Researcher: The target is aminoglycoside N(3)-acetyltransferase from Pseudoalteromonas.

Target sequence: MLARLKSSSIYAHLRQIKYRRQRQALNAQPKTTLAQIRAVLLDDLQIAQGDALLVHCGFGFLHADFTPQQLLELLKQIVGPTGTLAMPFYPPGLSQDWLKAGRIFDSAHVRCGTGVLAQTLADDEHSHISIHPIKAVAAWGQHSRLITAHHQRSQTPYDAHSPYYLLAQLEHSKSIGLGVRNCSMVHCAEDLYEQDLGYLYGDKSFAATVIHEGKQHRVTTFVHDIREPLMESSTFFDLHCPQLVTLSQRLVSPCYAIDNSKLLPQCQQLFAQNISRKKS

Starting binder: DDFDYDGYFSPEGDDGDDSFDFDSYLDSSSGDAKKILKELKSEIRAAIVKYYKENNLNKSQIKDVLELAFSIFPNPGVKKMLEKLEKELTS

Predicted complex (target, then binder):
């Protein structure tokens, strides 16, 4: 019942109230400096040259005195020329609503719902954006073309053709969150290893149009259709495998890192034991 | 001003409520937190009452909405307000 309410106007309204008041409370705190976020990345999260990062960023929750562009350049500097950056780059709102409205995903013109840092990356002239109507990934760096090349072949958005899976196969592959604890790699683990996807996906696929580099692509995908309460990614990890998460509490909002080469097998083991993000 | 556009949002499978620890902030003794909590309770109440009236919710439906609201705002003061509102709307 509560999960069905998540598509309702009351849920959207209450979430917006919470968001506004969180920002009000945060605005009373000291601003995060570029030096502080650098220390988080290098000292707390141990990010290094050559790392391949799946980045989740709530830029407003950083309460920064720096710009999204400055943060992007810092990430590029830290991972270096052999590193790879990837960020979820989804259209705004619920994916089912987007698909049912028949909307076209034009990667050059969409304003994403996954944050201004992801938009900043997608606007970078050296980035590559995967071909997917609702769960695209913007990527930069050494393996950016490799990981984005096959997303249009995915049946579920996070499956073995997805940028999530391909990123996770790279050496020194990490999921990180800056100002948030969201972790989209958990969906890759679910698409690959969950025994029954019926609580995550509906029984229908959708065909949608993607414009990518001026060309039209017709892509078919299943879409999340959540009908039961689920744990947040952070709650799931904290409860069942807290050792996976390196947490930094240096800033007003949390930052984290997880080694993807450990995340995927750990989730596989948990799912085999019927331990999932379902709430009991 | 693009820097005000901001949050990470993933509505379907990763609920996106994993950021600044607002719940702990509201539990603090600060004057700012008390003011925000007072305004928050008023706003939550108004939103629920509006939805209740516009959709002609029955007793079971309003209970579900109140449970949803507590799941979003797990604060003791909010809980008290929601319990009072339930009595008002179902009596």
């Amino acid at each position: 019942m509560l999960a069905r309410l998540k598509s309702s106007s009351i849920y959207a309204h209450l979430r917006q109230i919470k968001y506004r008041r969180q920002r009000q409370a945060l605005n009373a705190q000291p601003k995060t400096t570029l030096a502080q976020i650098r220390a988080v990345l290098l000292d707390d999260l141990q990010i290094a040259q050559g790392d391949a990062l799946l980045v989740h960023c709530g830029f407003g929750f950083l309460h920064a005195d720096f710009t999204p562009q400055q943060l992007l350049e810092l990430l590029k500097q830290i991972v270096g020329p052999t590193g790879t950056l990837a960020m979820p780059f989804y259209p705004p709102g619920l994916s089912q609503d987007w698909l049912k409205a028949g909307r076209i995903f034009d990667s050059a013109h969409v304003r994403c719902g996954t944050g201004v840092l992801a938009q900043t990356l997608a606007d970078d002239e050296h980035s590559h954006i995967s071909i997917h109507p609702i769960k695209a990934v913007a990527a930069w760096g050494q393996h950016s073309r490799l990981i984005t090349a096959h997303h249009q072949r995915s049946q579920t958005p996070y499956d073995a053709h997805s940028p999530y899976y391909l990123l996770a196969q790279l050496e020194h592959s990490k999921s990180i969150g800056l100002g948030v604890r969201n972790c989209s790699m958990v969906h890759c683990a679910e698409d690959l290893y969950e025994q029954d996807l019926g609580y995550l996906y509906g029984d229908k696929s959708f065909a949608a149009t993607v414009i990518h580099e001026g060309k039209q692509h017709r892509v078919t995908t299943f879409v999340h259709d959540i009908r039961e309460p689920l744990m947040e990614s952070s709650t799931f990890f904290d409860l069942h495998c807290p050792q996976l998460v390196t947490l930094s509490q240096r800033l007003v909002s949390p930052c984290y890192a997880i080694d993807n080469s450990k995340l995927l097998p750990q989730c596989q083991q948990l799912f085999a034991q019927n331990i999932s993000r379902k709430k009991s | 001003d693009d820097f005000d556009y901001d949050g990470y949002f993933s509505p379907e499978g990763d609920d996106g409520d994993d950021s600044f620890d607002f719940d702990s902030y509201l539990d603090s003794s600060s004057g700012d937190a008390k003011k925000i909590l007072k305004e928050l309770k008023s706003e939550i109440r108004a939103a629920i009452v509006k939805y209740y009236k516009e959709n002609n919710l029955n007793k079971s439906q309003i209970k579900d909405v109140l449970e949803l609201a507590f799941s979003i705002f797990p604060n003791p003061g909010v809980k008290k307000m929601l319990e009072k509102l339930e009595k008002e709307l179902t009596s």

Modeller: Every structure and binding outcome here is a prediction, with no measurement behind it.

Researcher: Binder Tyr5, in a long loop, lies against target Arg111, Gly115 and Val116. What does tyrosine 5 to leucine do?

Modeller: Predicted affinity holds steady, so the parent sequence stays. Leucine only grazes target Val116, suggesting that the ring's contacts are dispensable.

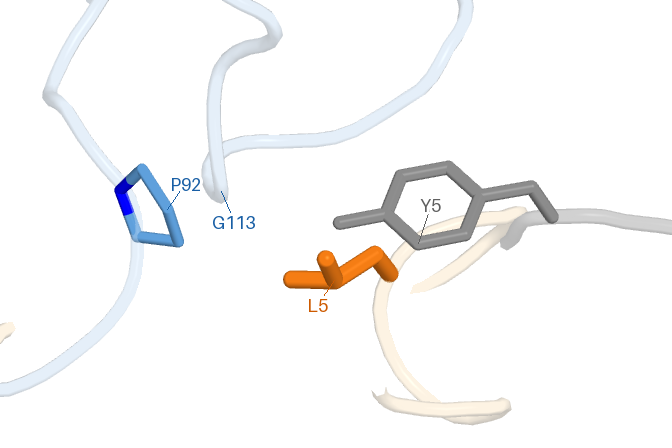
Tyrosine 5 (gray, overlaid on the new pose) to leucine (orange), with target Pro92 and Gly113 (blue). Here and below, any dashes link polar atoms that lie close in one sampled model; the discussion ignores those that don't recur across predictions.

Researcher: Binder Glu12 touches target Leu94 and His224, hydrogen-bonds to Ser95 and forms a salt bridge with Lys135. What about glutamate 12 to aspartate?

Modeller: Computed binding goes up, and this variant becomes the parent sequence. Asp12 keeps those partners and also rests against target Lys135. The shorter side chain may seat the same charge more snugly.

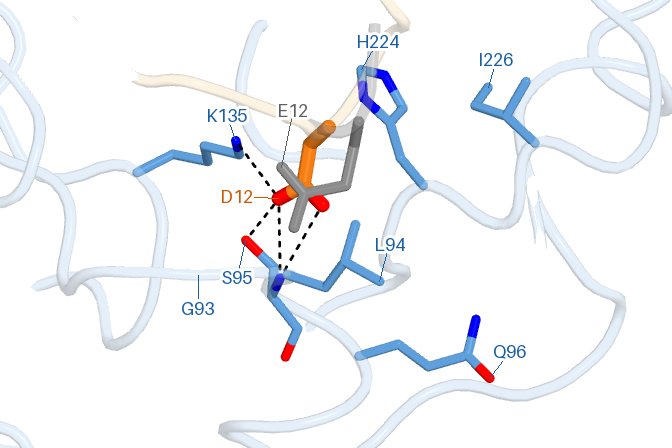
Glutamate 12 to aspartate, with target Leu94, Ser95, Lys135 and His224.

Researcher: Next are aspartate 14 to serine, isoleucine 44 to valine and leucine 68 to tryptophan. On the target, the aspartate contacts Lys6 and Leu230, the isoleucine Leu14, and the leucine Leu5 and Tyr11.

Modeller: Predicted affinity falls. Ser14 trades a salt bridge with target Lys6 for hydrogen bonds to His187 and Arg277. Val44 keeps its partner, and Trp68 spreads across the target's N-terminus. Lost charge or added bulk could be responsible.

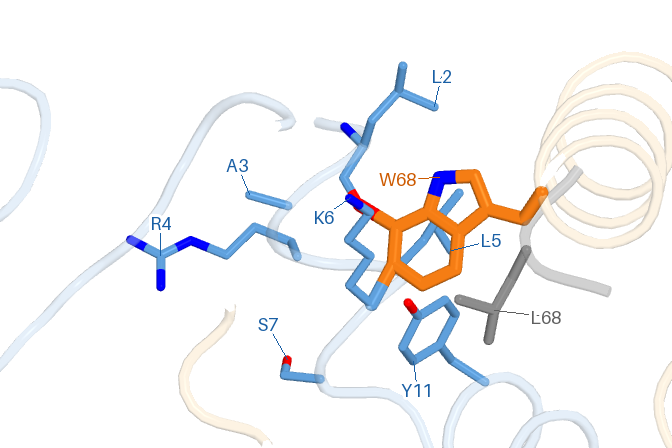
Leucine 68 to tryptophan, with target Leu2, Leu5, Lys6 and Tyr11.

Researcher: And aspartate 15 to phenylalanine? This loop residue hydrogen-bonds to target Asn182, His187 and Ser233.

Modeller: That is predicted to impair binding. Phe15 merely brushes target Arg15, Asn182 and Glu232, so the ring apparently offers little in return for the lost hydrogen bonds.

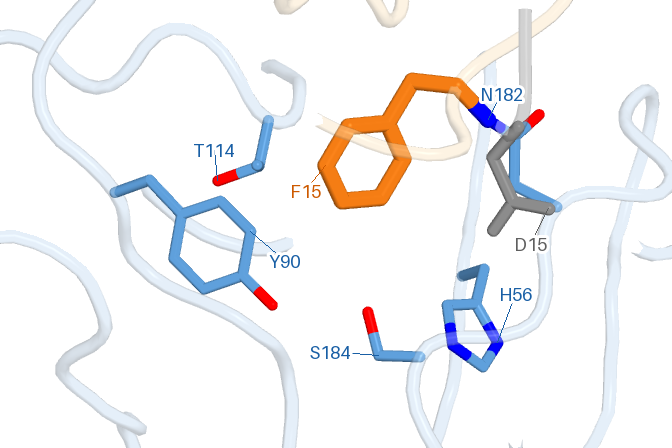
Aspartate 15 to phenylalanine, overlaid, with target His56, Asn182 and Ser184.

Researcher: What of aspartate 18 to glutamate, aspartate 32 to alanine and leucine 68 to aspartate? Asp18 meets target Arg181, Glu232 and Ser234, Asp32 skims target Ala28, and Leu68 covers target Leu5 and Tyr11.

Modeller: Computed binding goes down. Glu18 retains only a backbone hydrogen bond to target Arg181, Ala32 has no lasting contact, and Asp68 keeps leucine's neighbours. A charge on that hydrophobic patch may be costly, as may the lost hydrogen bond to target Ser234.

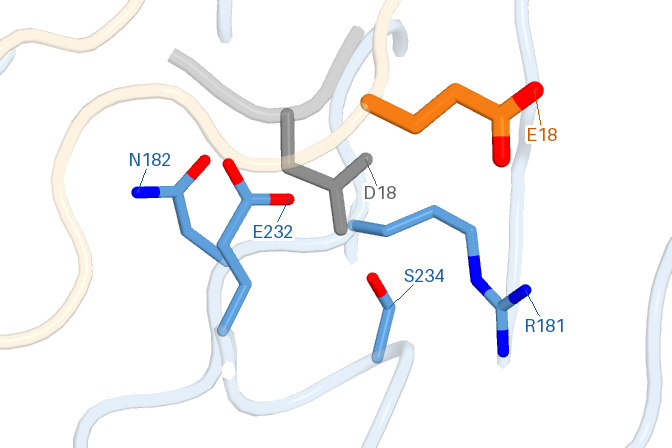
Aspartate 18 to glutamate, with target Arg181, Glu232 and Ser234.

Researcher: Consider glycine 7 to phenylalanine, phenylalanine 9 to histidine and glutamate 43 to aspartate. Gly7 hydrogen-bonds to target Tyr19, Phe9 contacts target Tyr11, Arg15 and Gly113, and Glu43 meets target Ile17, Arg20 and Arg21.

Modeller: Predicted affinity rises, and all three enter the parent sequence. Phe7 nestles among target Tyr19, Arg23, Gly60 and Phe61. His9 touches target Tyr19 and keeps the backbone bond to Gly113, while Asp43 preserves the salt bridges to the arginines. The new aromatic packing is a plausible cause, but no variant isolates it.

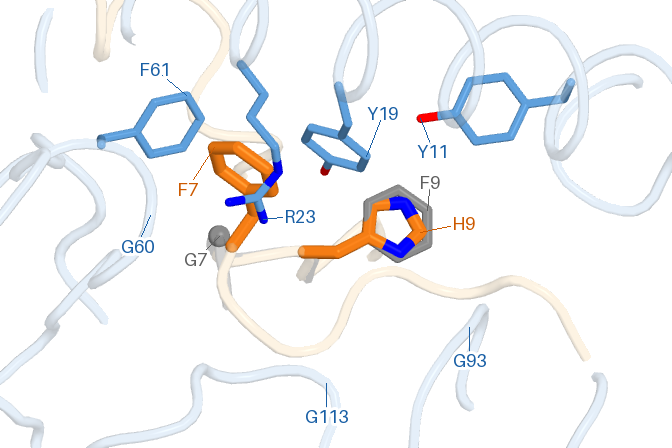
Glycine 7 to phenylalanine and phenylalanine 9 to histidine, with target Tyr19, Arg23, Phe61 and Gly113.

Researcher: Binder Ser71, in the third helix, has no stable target partner. How does serine 71 to arginine fare?

Modeller: Computed binding is about the same, and the mutation is left out. Arg71 reaches target Leu2 and Pro229, but repulsion from nearby Lys279 may offset that.

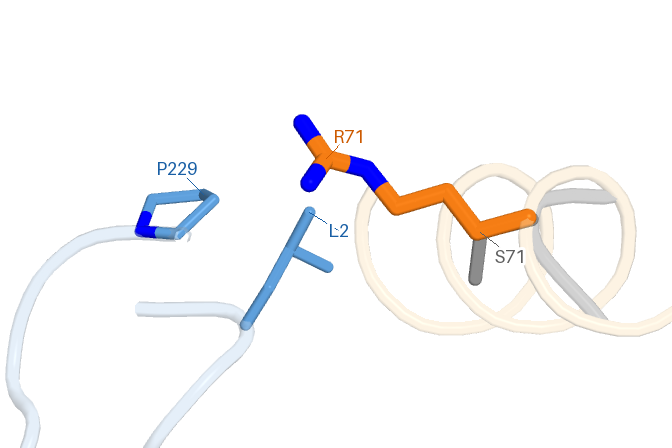
Serine 71 to arginine, with target Leu2 and Pro229.

Researcher: Suppose serine 71 to arginine comes with serine 19 to glycine and glutamate 39 to glutamine. Ser19 touches target Phe61 and Val180, while Glu39 pairs with target Arg21 and hydrogen-bonds to Gln24.

Modeller: Predicted affinity hardly moves, so the parent sequence stands. Gly19 makes a backbone bond with target Gly179, Gln39 hydrogen-bonds to target Arg21 and Gln24, and Arg71 touches target Leu2. These contacts may balance the lost salt bridge.

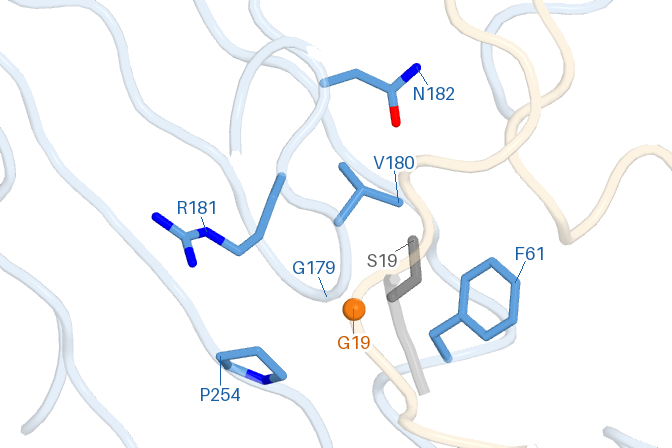
Serine 19 to glycine, with target Phe61, Gly179 and Val180.

Researcher: What about glutamate 39 to glutamine alone, where the second helix faces target Arg21 and Gln24?

Modeller: Predicted affinity is lower. The neutral amide hydrogen-bonds to both residues but cannot form the salt bridge. That suggests the charge helps, although accompanying mutations can apparently make up for its loss.

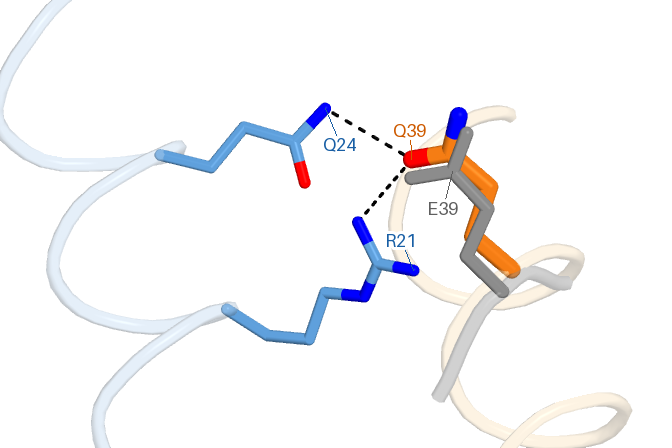
Glutamate 39 to glutamine, with target Arg21 and Gln24.

Researcher: Now take aspartate 2 to asparagine, tyrosine 8 to leucine and phenylalanine 22 to asparagine. Asp2 grazes target Gln16, Tyr8 sits among target His56, Thr114, Val180 and Asn182, and Phe22 leans on target Arg21, Gln22 and Ala25.

Modeller: Computed binding goes down sharply, and the binder shifts position. Leu8 touches only target Tyr19, and neither asparagine holds a contact. Either aromatic ring, or both, may have been anchoring the binder.

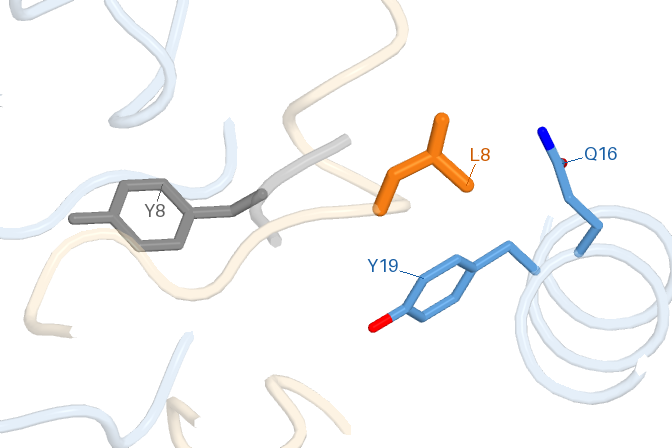
Tyrosine 8 to leucine, overlaid, with target Gln16 and Tyr19.

Researcher: How about glycine 13 to glutamate, aspartate 15 to phenylalanine and glutamate 39 to glutamine? Gly13 bonds to target Arg277, Asp15 now engages target Lys6 and Glu232, and Glu39 pairs with target Arg21.

Modeller: There is little change in predicted affinity, and none is kept. Glu13 reaches target His187 and His224, Phe15 lies on target Ala3, Lys6 and Pro229, and Gln39 hydrogen-bonds as before. The latter two each lowered computed binding alone, Phe15 in an earlier parent sequence, so the new contacts may compensate.

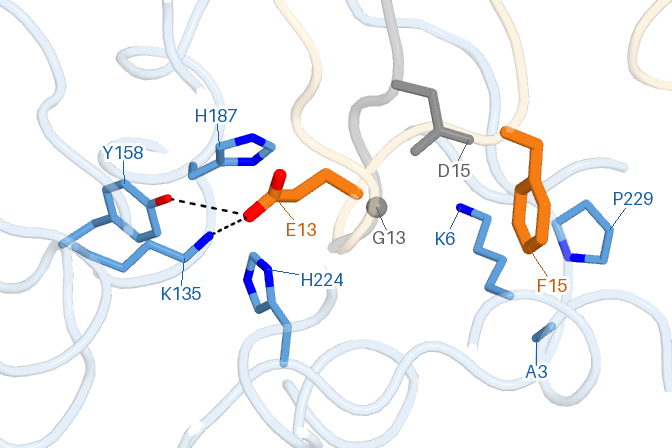
Aspartate 15 to phenylalanine and glycine 13 to glutamate, overlaid, with target Lys6, His187, His224 and Pro229.

Researcher: Binder Ile48, in the second helix, only just reaches target Ile10. What does isoleucine 48 to valine do?

Modeller: Computed binding stays level, and the parent sequence is unchanged. Valine makes the same glancing contact, so the missing carbon probably contributed little.

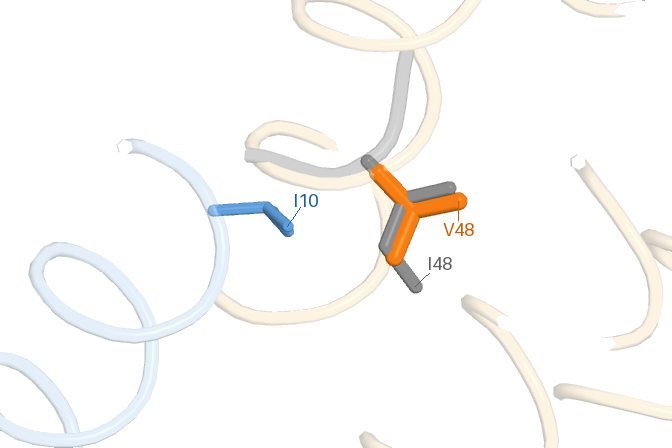
Isoleucine 48 to valine, with target Ile10.

Researcher: And glutamate 67 to valine, where the third helix touches target Leu2?

Modeller: Predicted affinity is similar, so glutamate stays. Val67 touches target Met1 instead, apparently an even exchange.

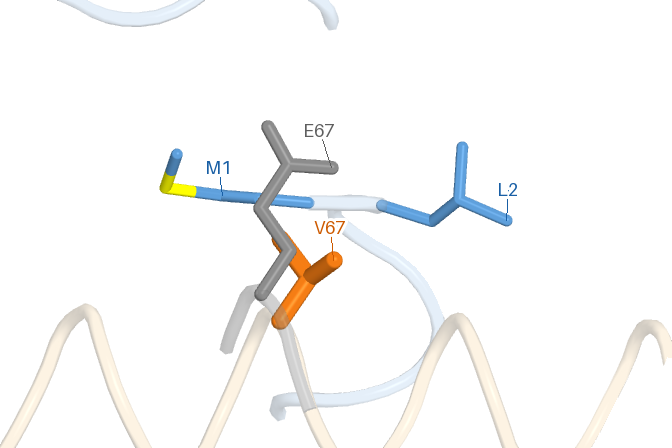
Glutamate 67 to valine, with target Met1 and Leu2.

Researcher: What happens with phenylalanine 3 to leucine, serine 19 to methionine and alanine 47 to asparagine? Phe3 contacts target Gly113, Ser19 target Phe61 and Val180, and Ala47 target His13.

Modeller: This variant is predicted to diminish binding. Leu3 moves to target Arg20 and Arg23, Met19 reaches target Gly179 through Arg181 plus Ser253 and Pro254, and Asn47 meets target Ile17. Binder Tyr8 loses target Tyr19 and Val180, which might matter, but the contacts give no clear explanation.

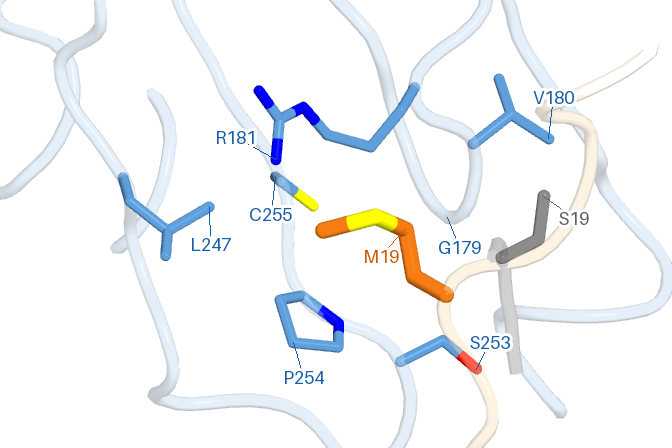
Serine 19 to methionine, with target Gly179, Val180, Arg181 and Pro254.

Researcher: Another variant combines serine 10 to aspartate, serine 19 to glycine and glutamate 39 to glutamine. Ser10 skims target Tyr90, Lys135 and Asn182, Ser19 touches target Phe61 and Val180, and Glu39 pairs with target Arg21.

Modeller: Computed binding is essentially unchanged, and the parent sequence stays. Asp10 rests on target Tyr90 and forms a salt bridge with Lys135, Gly19 bonds to target Gly179, and Gln39 hydrogen-bonds to target Arg21 and Gln24. Gains in the loop may cancel the loss of Glu39's charge.

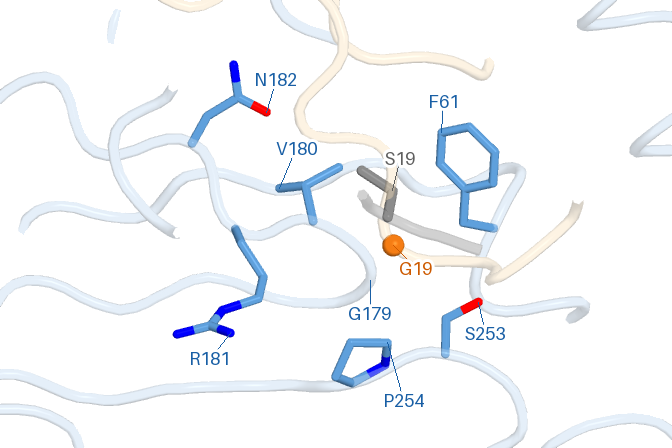
Serine 19 to glycine, with target Phe61, Gly179, Val180 and Arg181.

Researcher: In the third helix, what about aspartate 64 to glutamate, leucine 68 to serine and alanine 69 to isoleucine? Asp64 touches target Met1, Leu68 covers target Leu5 and Tyr11, and Ala69 brushes target Leu14.

Modeller: Predicted affinity falls. Glu64 gains a salt bridge with target Arg4 and Ile69 settles against target Leu14, but Ser68 loses target Tyr11. Poorer hydrophobic fit at position 68 would agree with the other replacements there, though none came alone.

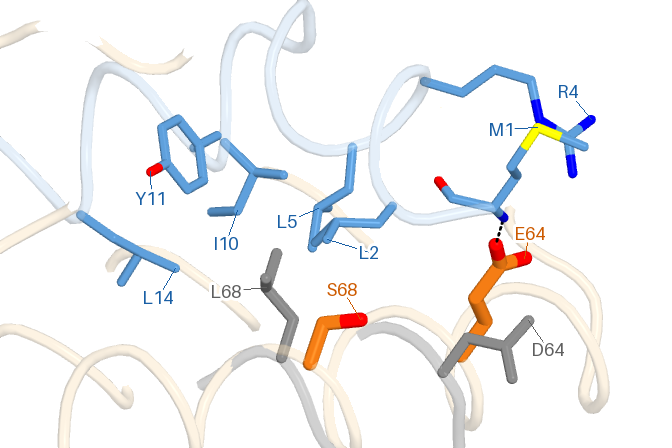
Leucine 68 to serine and aspartate 64 to glutamate, with target Met1, Arg4, Leu5 and Tyr11.

Researcher: And tyrosine 8 to phenylalanine, aspartate 15 to arginine and alanine 47 to leucine? Tyr8 contacts target Tyr19, His56, Thr114, Val180 and Asn182, Asp15 pairs with target Lys6, and Ala47 touches target His13.

Modeller: Predicted affinity is far lower. Phe8 gains target Cys57 but loses Val180 and the backbone bond to Tyr19. Arg15 exchanges the salt bridge for a hydrogen bond to target Tyr11, and Leu47 meets target Ile10, His13, Leu14 and Ile17. The missing hydroxyl, reversed charge or extra bulk could each contribute.

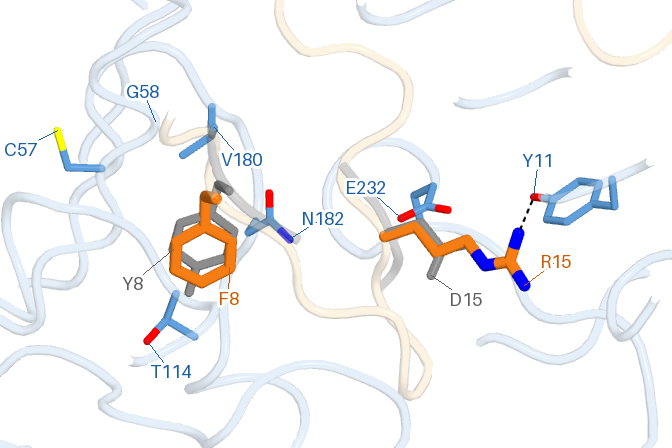
Tyrosine 8 to phenylalanine and aspartate 15 to arginine, with target Tyr11, Cys57, Thr114 and Glu232.

Researcher: Which design comes out best overall?

Modeller: It carries glutamate 12 to aspartate, glycine 7 to phenylalanine, phenylalanine 9 to histidine and glutamate 43 to aspartate. Its predicted affinity is far higher than the starting binder's, and its interface is modelled with confidence.

Final binder: DDFDYDFYHSPDGDDGDDSFDFDSYLDSSSGDAKKILKELKSDIRAAIVKYYKENNLNKSQIKDVLELAFSIFPNPGVKKMLEKLEKELTS

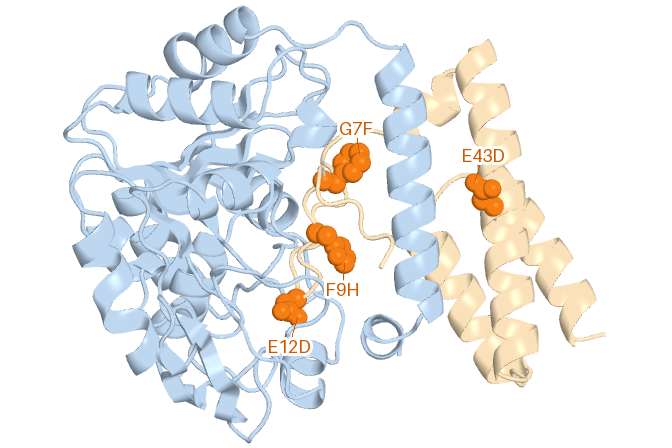
The final complex, with the target pale blue, the binder pale orange and the mutated side chains as orange spheres.

Researcher: What does this target want from a binder?

Modeller: The predictions favor a loop rich in aromatic and acidic residues, backed by helices. In the loop, the clearest preference is a short acid at binder position 12, beside target Ser95 and Lys135. Combined mutations also point to phenylalanine at 7, against target Tyr19 and Phe61, and tyrosine at 8, against target His56 and Val180.

On the binder's helices, they favor acids at 39 and 43 facing the target's Arg20 and Arg21 patch, and probably an aromatic ring at 22 and a medium-sized hydrophobic residue at 68. Binder Ile44, Ile72 and Phe73 cover the surface around target Leu14, though their individual contributions are untested. Binder positions 5, 48, 67 and 71 tolerate the substitutions tried.

The predictions argue against removing the acids at 15 or 39 without compensation, and against replacing Tyr8 or Leu68, although those two changed only alongside other residues. Extra contacts from a bulkier side chain are no guarantee of higher computed affinity.